User: The target is the preprotein translocase subunit SecB from Thermotogae: MSVSLDLDDPELEYRRADNGCLLGLLSLSVKVRGRSGRKIALKLDATIKGRFEAPENMEDKTFEDFCMISGTATLIPLLRATIISFTSQAGMNPPIRIPLINVPQSLSKTTLSEKREKNRE

The starting nanobody, numbered sequentially along its chain, is: QVQLVESGGGLVQAGGSLRLSCAASGYTLFYAPMGWYRQAPGKERELVAGIKYISRSTYYADSVKGRFTISRDNAKNTVYLQMNSLKPEDTAVYYCAAESKSRGRTTYWGQGTQVTVSS

Predicted structure:
């Protein structure tokens, strides 16, 4: 069975509430398709949503960046776990998983560890 | 604020190669899908190639498949279009585009770079 996984880039809707606080809703979606020959053997569409809040003294652009970068980094592992769980329960071995994804840090120059080429036991 | 800067266009003989670059600035374009469109005189702007940020899934127009390759360097928020085996019908203004999915959906466009393929 061949498998395709298409993880969409995140979508953010946010607003400043009347009390000045920032409210954001971040959505992350994935489509998984498994094919056996010409037949679709697996069709999975999933969306995870996260709510984020910030105090009134945060600038709109800072909140937007926080949600798009740190918010996405928070949601990816949760969505990954959901896909693993669902495909395992469907009898797939190994289960399907969203691969590791580097988080962009160009604004702060924060660097993820480059030791991802570790040995596994 | 949000800005797309293209480079790499020019004049090239048929069969030649060019590499276009597009640097995106503005943090609202993090995670944005990006791509290249082209418009020849008297024709509608058409999608040439696109690439997603996270999955790096790529899309190509049938007319360029196998000849053009899109890639991106997410650390630099820059997208590249390697154009090989160029044909006169590839002559067009090439536009970089990015789709912001923050606060609704907005497509941002570069100013365009001319690609001319002589026979």
């Amino acid at each position: 069975m061949s498998v395709s996984l298409d993880l969409d880039d995140p979508e953010l809707e946010y607003r400043r509430a009347d009390n000045g606080c920032l409210l954001g809703l971040l959505s992350l979606s994935v489509k998984v398709r498994g094919r056996s020959g010409r037949k679709i053997a697996l069709k999975l569409d999933a969306t995870i949503k996260g709510r984020f809040e910030a105090p009134e003294n945060m600038e709109d652009k800072t909140f937007e960046d926080f949600c798009m970068i740190s918010g996405t980094a928070t949601l990816i592992p949760l969505l990954r776990a959901t896909i693993i769980s669902f495909t395992s329960q469907a009898g797939m071995n190994p289960p399907i998983r969203i691969p590791l994804i580097n988080v962009p840090q160009s604004l702060s120059k924060t660097t993820l560890s480059e030791k991802r080429e570790k040995n596994r036991e | 604020q949000v800005q797309l800067v293209e480079s790499g266009g020019g004049l090239v003989q048929a069969g030649g190669s060019l590499r276009l670059s597009c640097a995106a600035s503005g943090y609202t374009l993090f995670y944005a899908p990006m791509g290249w469109y082209r418009q020849a005189p008297g024709k509608e702007r058409e999608l040439v190639a696109g690439i997603k940020y996270i999955s790096r899934s790529t899309y190509y127009a049938d007319s360029v498949k196998g000849r053009f390759t899109i890639s991106r360097d997410n650390a630099k928020n820059t997208v590249y279009l390697q154009m090989n085996s160029l044909k006169p019908e590839d002559t067009a203004v090439y536009y970089c585009a990015a789709e912001s999915k923050s606060r609704g959906r907005t497509t941002y466009w570069g100013q365009g770079t001319q690609v001319t393929v002589s026979s």

Where does it sit?

Reply: Its CDR loops cover the target's acidic strand and loop from D6 to Y14, a helical face from D60 to I76, and the loop from I101 to L107. All structures and outcomes here are computer predictions, and real binding may differ.

User: What does P33R do? The binder's P33, in CDR1, only grazes target D9.

Reply: The variant ranks about level with the start, which remains the incumbent. The pose shifts, but arginine also just grazes D9. Being near an acid apparently does not guarantee a salt bridge.

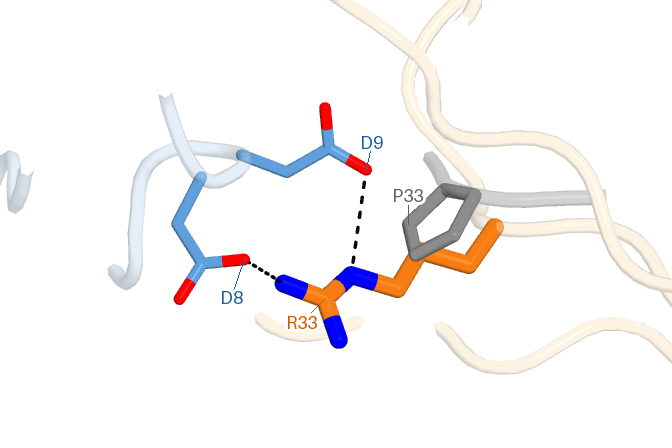
P33R near target D8 and D9, with the old side chain gray, the new one orange and target residues blue. These views use one predicted model apiece and draw its polar contacts as dashes; the description keeps to bonds found in a majority of the models.

User: And K101V in CDR3? The lysine forms a salt bridge with target E11, and its backbone hydrogen-bonds to that of L12.

Reply: It ranks lower and is dropped, with no reliable placement on the target. Valine could still make backbone bonds, so the likely loss is the lysine's reach and positive charge.

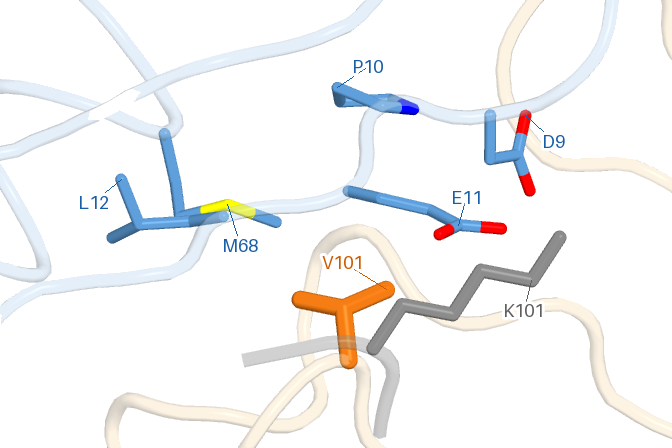
K101V laid onto the incumbent's pose, beside target D9, P10, E11 and L12.

User: How about Y53W in CDR2? The tyrosine rests against target P104 and makes a backbone hydrogen bond to D9.

Reply: This ranks higher and becomes the incumbent. Tryptophan keeps both contacts and also reaches target P10, M68 and V103. Its broader ring probably covers this nonpolar patch more fully.

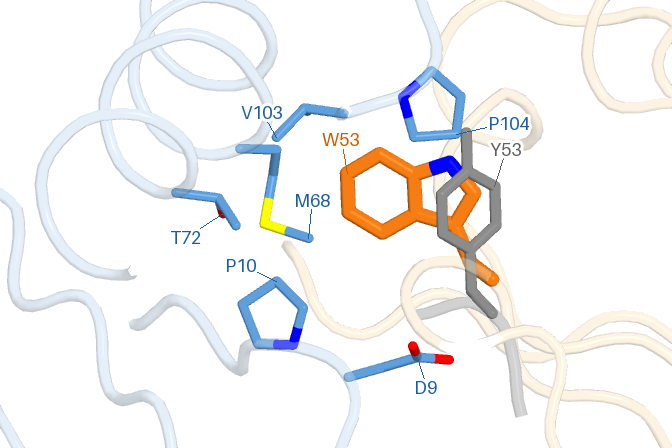
Y53W among target D9, P10, M68, V103 and P104.

User: What about Y31F with R105K? The binder's Y31 hydrogen-bonds to target D65 and lies against M68, while R105 in CDR3 skims E11.

Reply: The pair ranks far lower, has no dependable pose and is discarded. Phenylalanine lacks the hydroxyl that can bond to D65, a plausible cost, but neither mutation is tested alone.

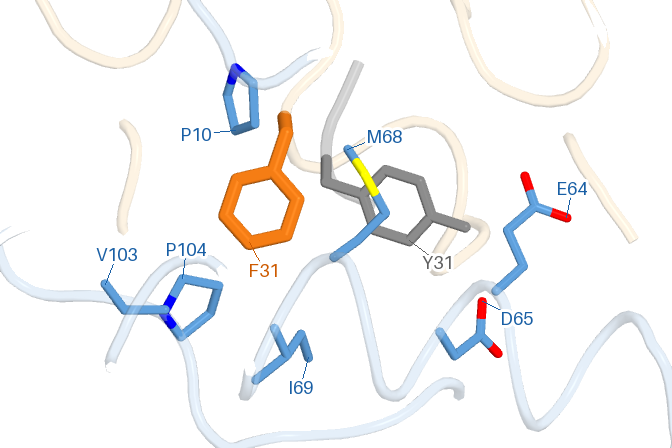
Y31F near target E64, D65, M68 and I69.

User: Suppose CDR1 takes Y27K and T28E. Y27 leans on target K61 and D65, and T28 brushes K61 and E64.

Reply: The ranking hardly moves, so the incumbent stays. K27 touches K61 but loses D65, and E28 only brushes K61. Neither new charge finds a salt bridge, which may explain the lack of gain.

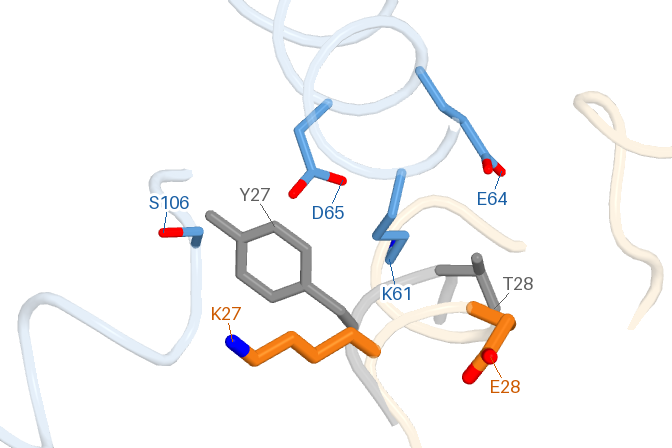
Y27K and T28E beside target K61, E64 and D65.

User: How do K52N and S57G fare in CDR2? K52 forms salt bridges with target D6 and D8 and touches D9, while S57 has faint contact with D6.

Reply: Together they rank far lower and are set aside, with no trustworthy pose. Asparagine gives up the charge that suits these aspartates, and glycine may loosen the loop. Either could be responsible.

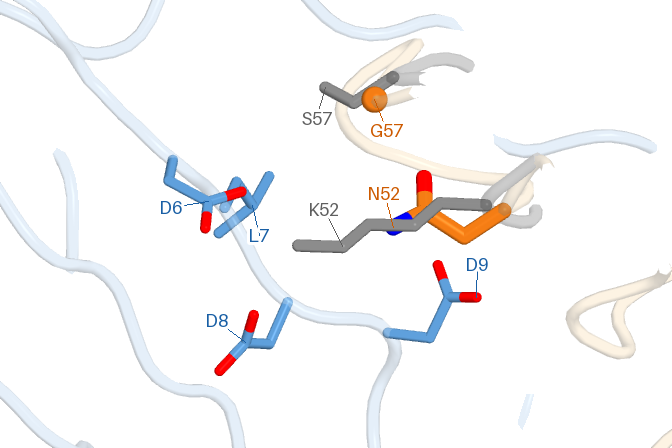
K52N and S57G laid onto the incumbent's pose, near target D6, L7, D8 and D9.

User: What happens with I54Y? This CDR2 isoleucine nestles among target L7, D9, I76, I101 and V103, with a backbone hydrogen bond to D9.

Reply: It ranks lower, so isoleucine stays. Tyrosine keeps the backbone bond and reaches target T72 and P104, but the pose shifts. The binder's W53 loses V103, and its S55 loses a hydrogen bond to the backbone of L7. The ring seems too bulky to fit without disturbing its neighbors.

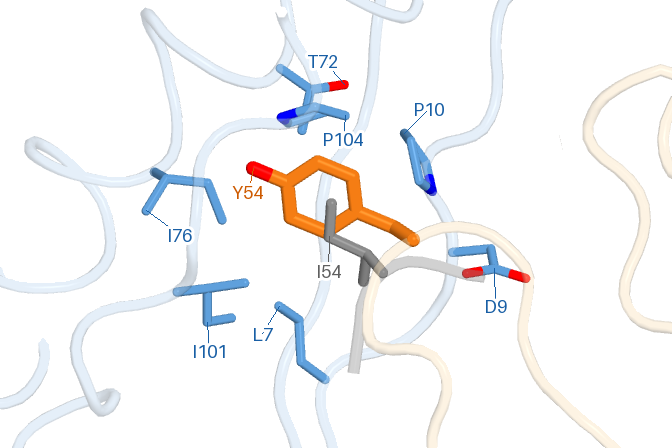
I54Y among target L7, T72, I76, I101 and P104.

User: And K101R? The lysine still pairs with target E11 and shares a backbone bond with L12.

Reply: Arginine ranks higher and is carried forward. It retains the L12 bond, forms a salt bridge with D8 in place of E11, and hydrogen-bonds to the backbone of D9. The binder's K52 lets go of D8, while its R105 settles against E11. Arginine's forked tip probably helps by engaging an acid and a backbone oxygen at once.

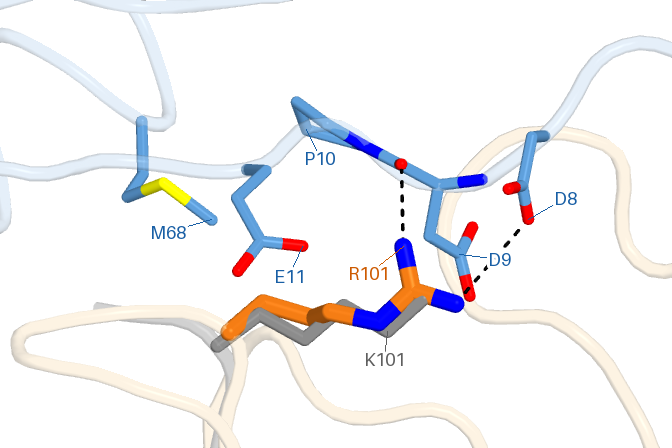
K101R beside target D8, D9, P10 and E11.

User: Next door, S102 touches target L12 and hydrogen-bonds to E64. What does S102I do?

Reply: Its rank is about the same, and serine is kept. Isoleucine lies against L12, Y14 and E64 without the hydrogen bond, so added packing may roughly offset the lost polar contact.

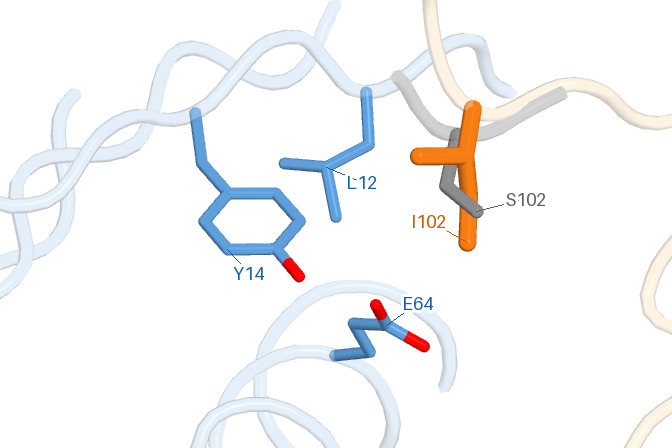
S102I near target L12, Y14 and E64.

User: What about I54R? In the incumbent, I54 contacts target L7, D9, P10, T72, I76, I101 and V103.

Reply: The variant ranks far lower and is rejected, with no convincing placement. Arginine would push a long, charged side chain into a mostly hydrophobic pocket. Together with the tyrosine result, this suggests the pocket prefers something compact and nonpolar.

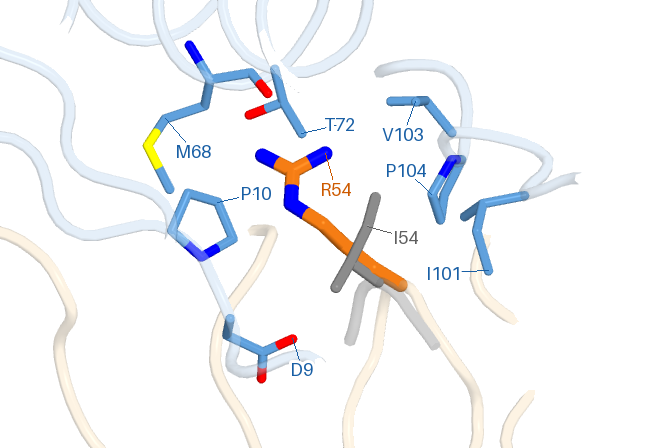
I54R laid onto the incumbent's pose, among target P10, T72, I101 and V103.

User: How about F30R with S55T? F30 in CDR1 rests on target L107, and S55 in CDR2 lightly touches L7 and D9.

Reply: The pair ranks higher, making a new incumbent. R30 forms a salt bridge with target D65 and a hydrogen bond to S106, while T55 sits against L7. Both the charge pairing and threonine's extra methyl could help, and their shares cannot be separated.

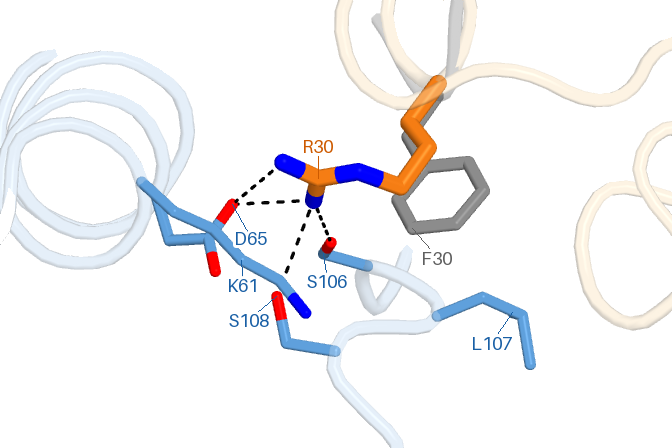
F30R near target K61, D65, S106 and L107.

User: What if W53 becomes leucine, W53L? The ring spans target P10, M68, V103 and P104, and the backbone bonds to D9.

Reply: That ranks lower and is not kept. Leucine holds the backbone bond but leaves the patch, touching L107 instead, and the binder's I54 loses target T72. Being hydrophobic seems insufficient without the tryptophan's breadth.

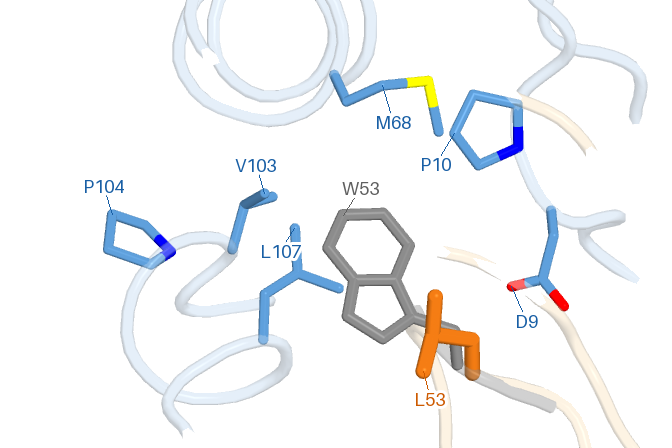
W53L near target P10, M68, V103, P104 and L107.

User: And W53Y, with that same tryptophan and its contacts as the starting point?

Reply: Tyrosine also ranks lower, so W53 remains. It keeps the D9 backbone bond and P104 but misses P10, M68 and V103. This mirrors the earlier swap and suggests that ring size matters beyond aromatic character.

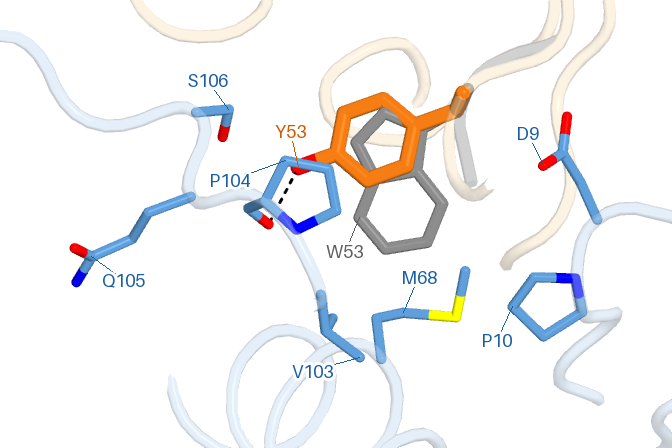
W53Y among target D9, P10, M68, V103 and P104.

User: What of W53I with R101N? W53 covers that patch, while R101 pairs with target D8, bonds to the backbones of D9 and L12, and touches E11.

Reply: This combination ranks far lower, leaving the incumbent in place. I53 keeps its D9 backbone bond but exchanges the patch for contact with D9 and L107. N101 bonds to the backbones of P10 and L12, with no salt bridge. Both losses probably matter, though this variant cannot apportion them.

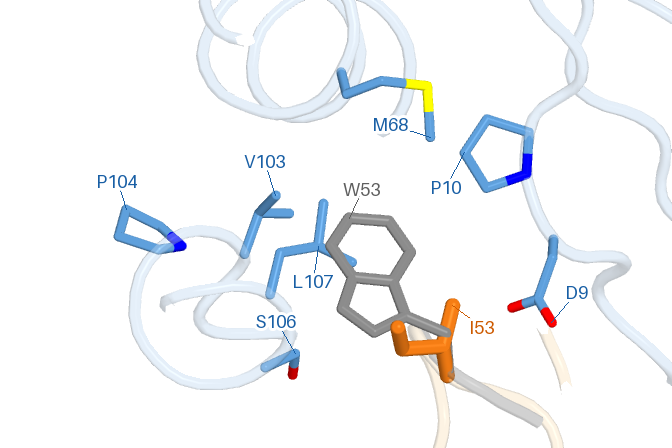
W53I near target D9, P10, M68, P104 and L107.

User: R56 in CDR2 only just reaches target P104. How does R56G do?

Reply: There is no clear change in rank, and it is not adopted. Glycine makes no lasting target contact, and the binder's S102 loses its bond to E64. The arginine appears to contribute little here.

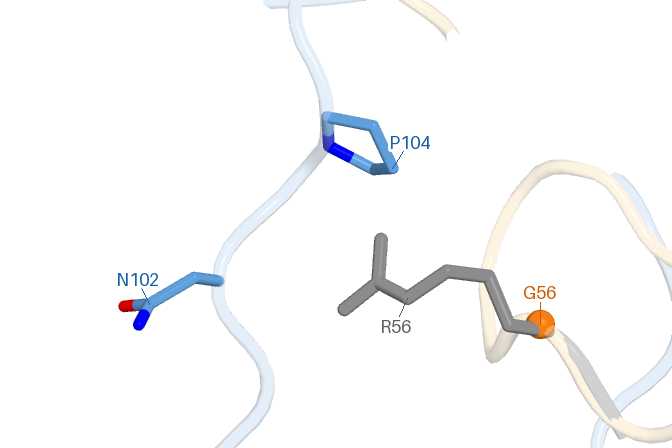
R56G near target N102 and P104.

User: And Y27T? The tyrosine now lies along target K61, E64 and D65, hydrogen-bonding to D65 and the backbone of K61.

Reply: It ranks about even, so tyrosine stays. Threonine retains only contact with K61, and the binder's R30 comes close to that like-charged lysine. The contacts do not explain why these changes cost so little.

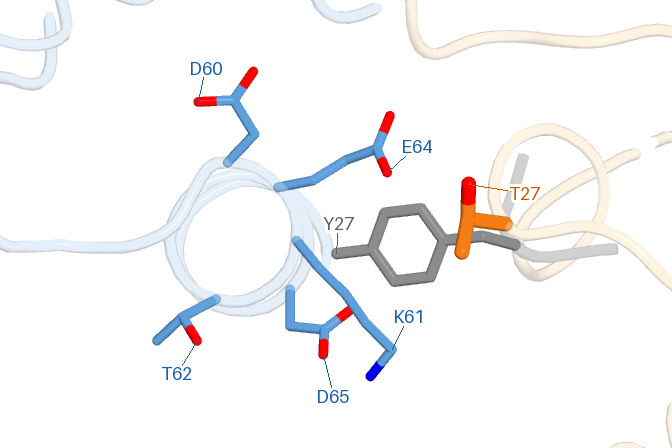
Y27T beside target K61, E64 and D65.

User: Which design comes out best overall?

Reply: The one carrying F30R, Y53W, S55T and K101R ranks far higher than the start, with a confidently predicted interface: QVQLVESGGGLVQAGGSLRLSCAASGYTLRYAPMGWYRQAPGKERELVAGIKWITRSTYYADSVKGRFTISRDNAKNTVYLQMNSLKPEDTAVYYCAAESRSRGRTTYWGQGTQVTVSS

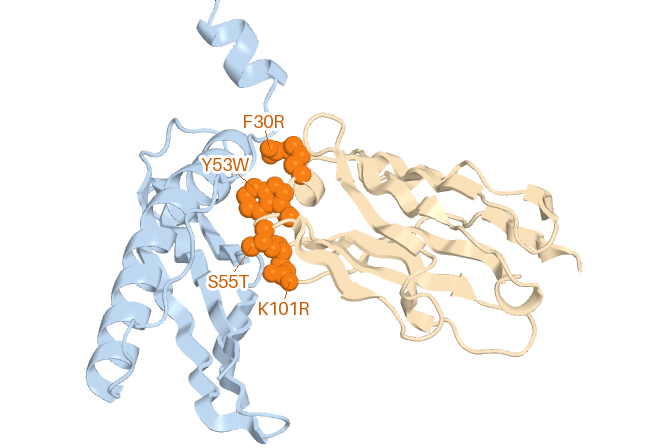
The whole final complex, with the target pale blue, the binder pale orange and side chains that differ from the start as orange spheres.

User: So what does this target want from a binder?

Reply: The predictions favor a hydrophobic core in CDR2 surrounded by positive charges. Binder position 53 does best with tryptophan, spanning target P10, M68, V103 and P104. Position 54 prefers compact isoleucine, tucked against L7, T72, I101 and V103. Both make backbone hydrogen bonds to D9.

At binder position 101, a long basic side chain is favored, especially arginine, which pairs with target D8 while its backbone bonds to L12. In the final model, the binder's K52 pairs with D6, R30 with D65, R103 with D60 and E64, and R105 with D8 and E11. Its Y31 bonds to D65 and T55 rests on L7. Support for these is less direct, since they change only in pairs or, for R103, not at all.

Binder positions 27, 28, 33, 56 and 102 tolerate the substitutions tried, without gain. The predictions argue against smaller side chains at 53, bulk or charge at 54, and short neutral residues at 101, and they urge caution about removing the charge at 52 or the hydroxyl at 31.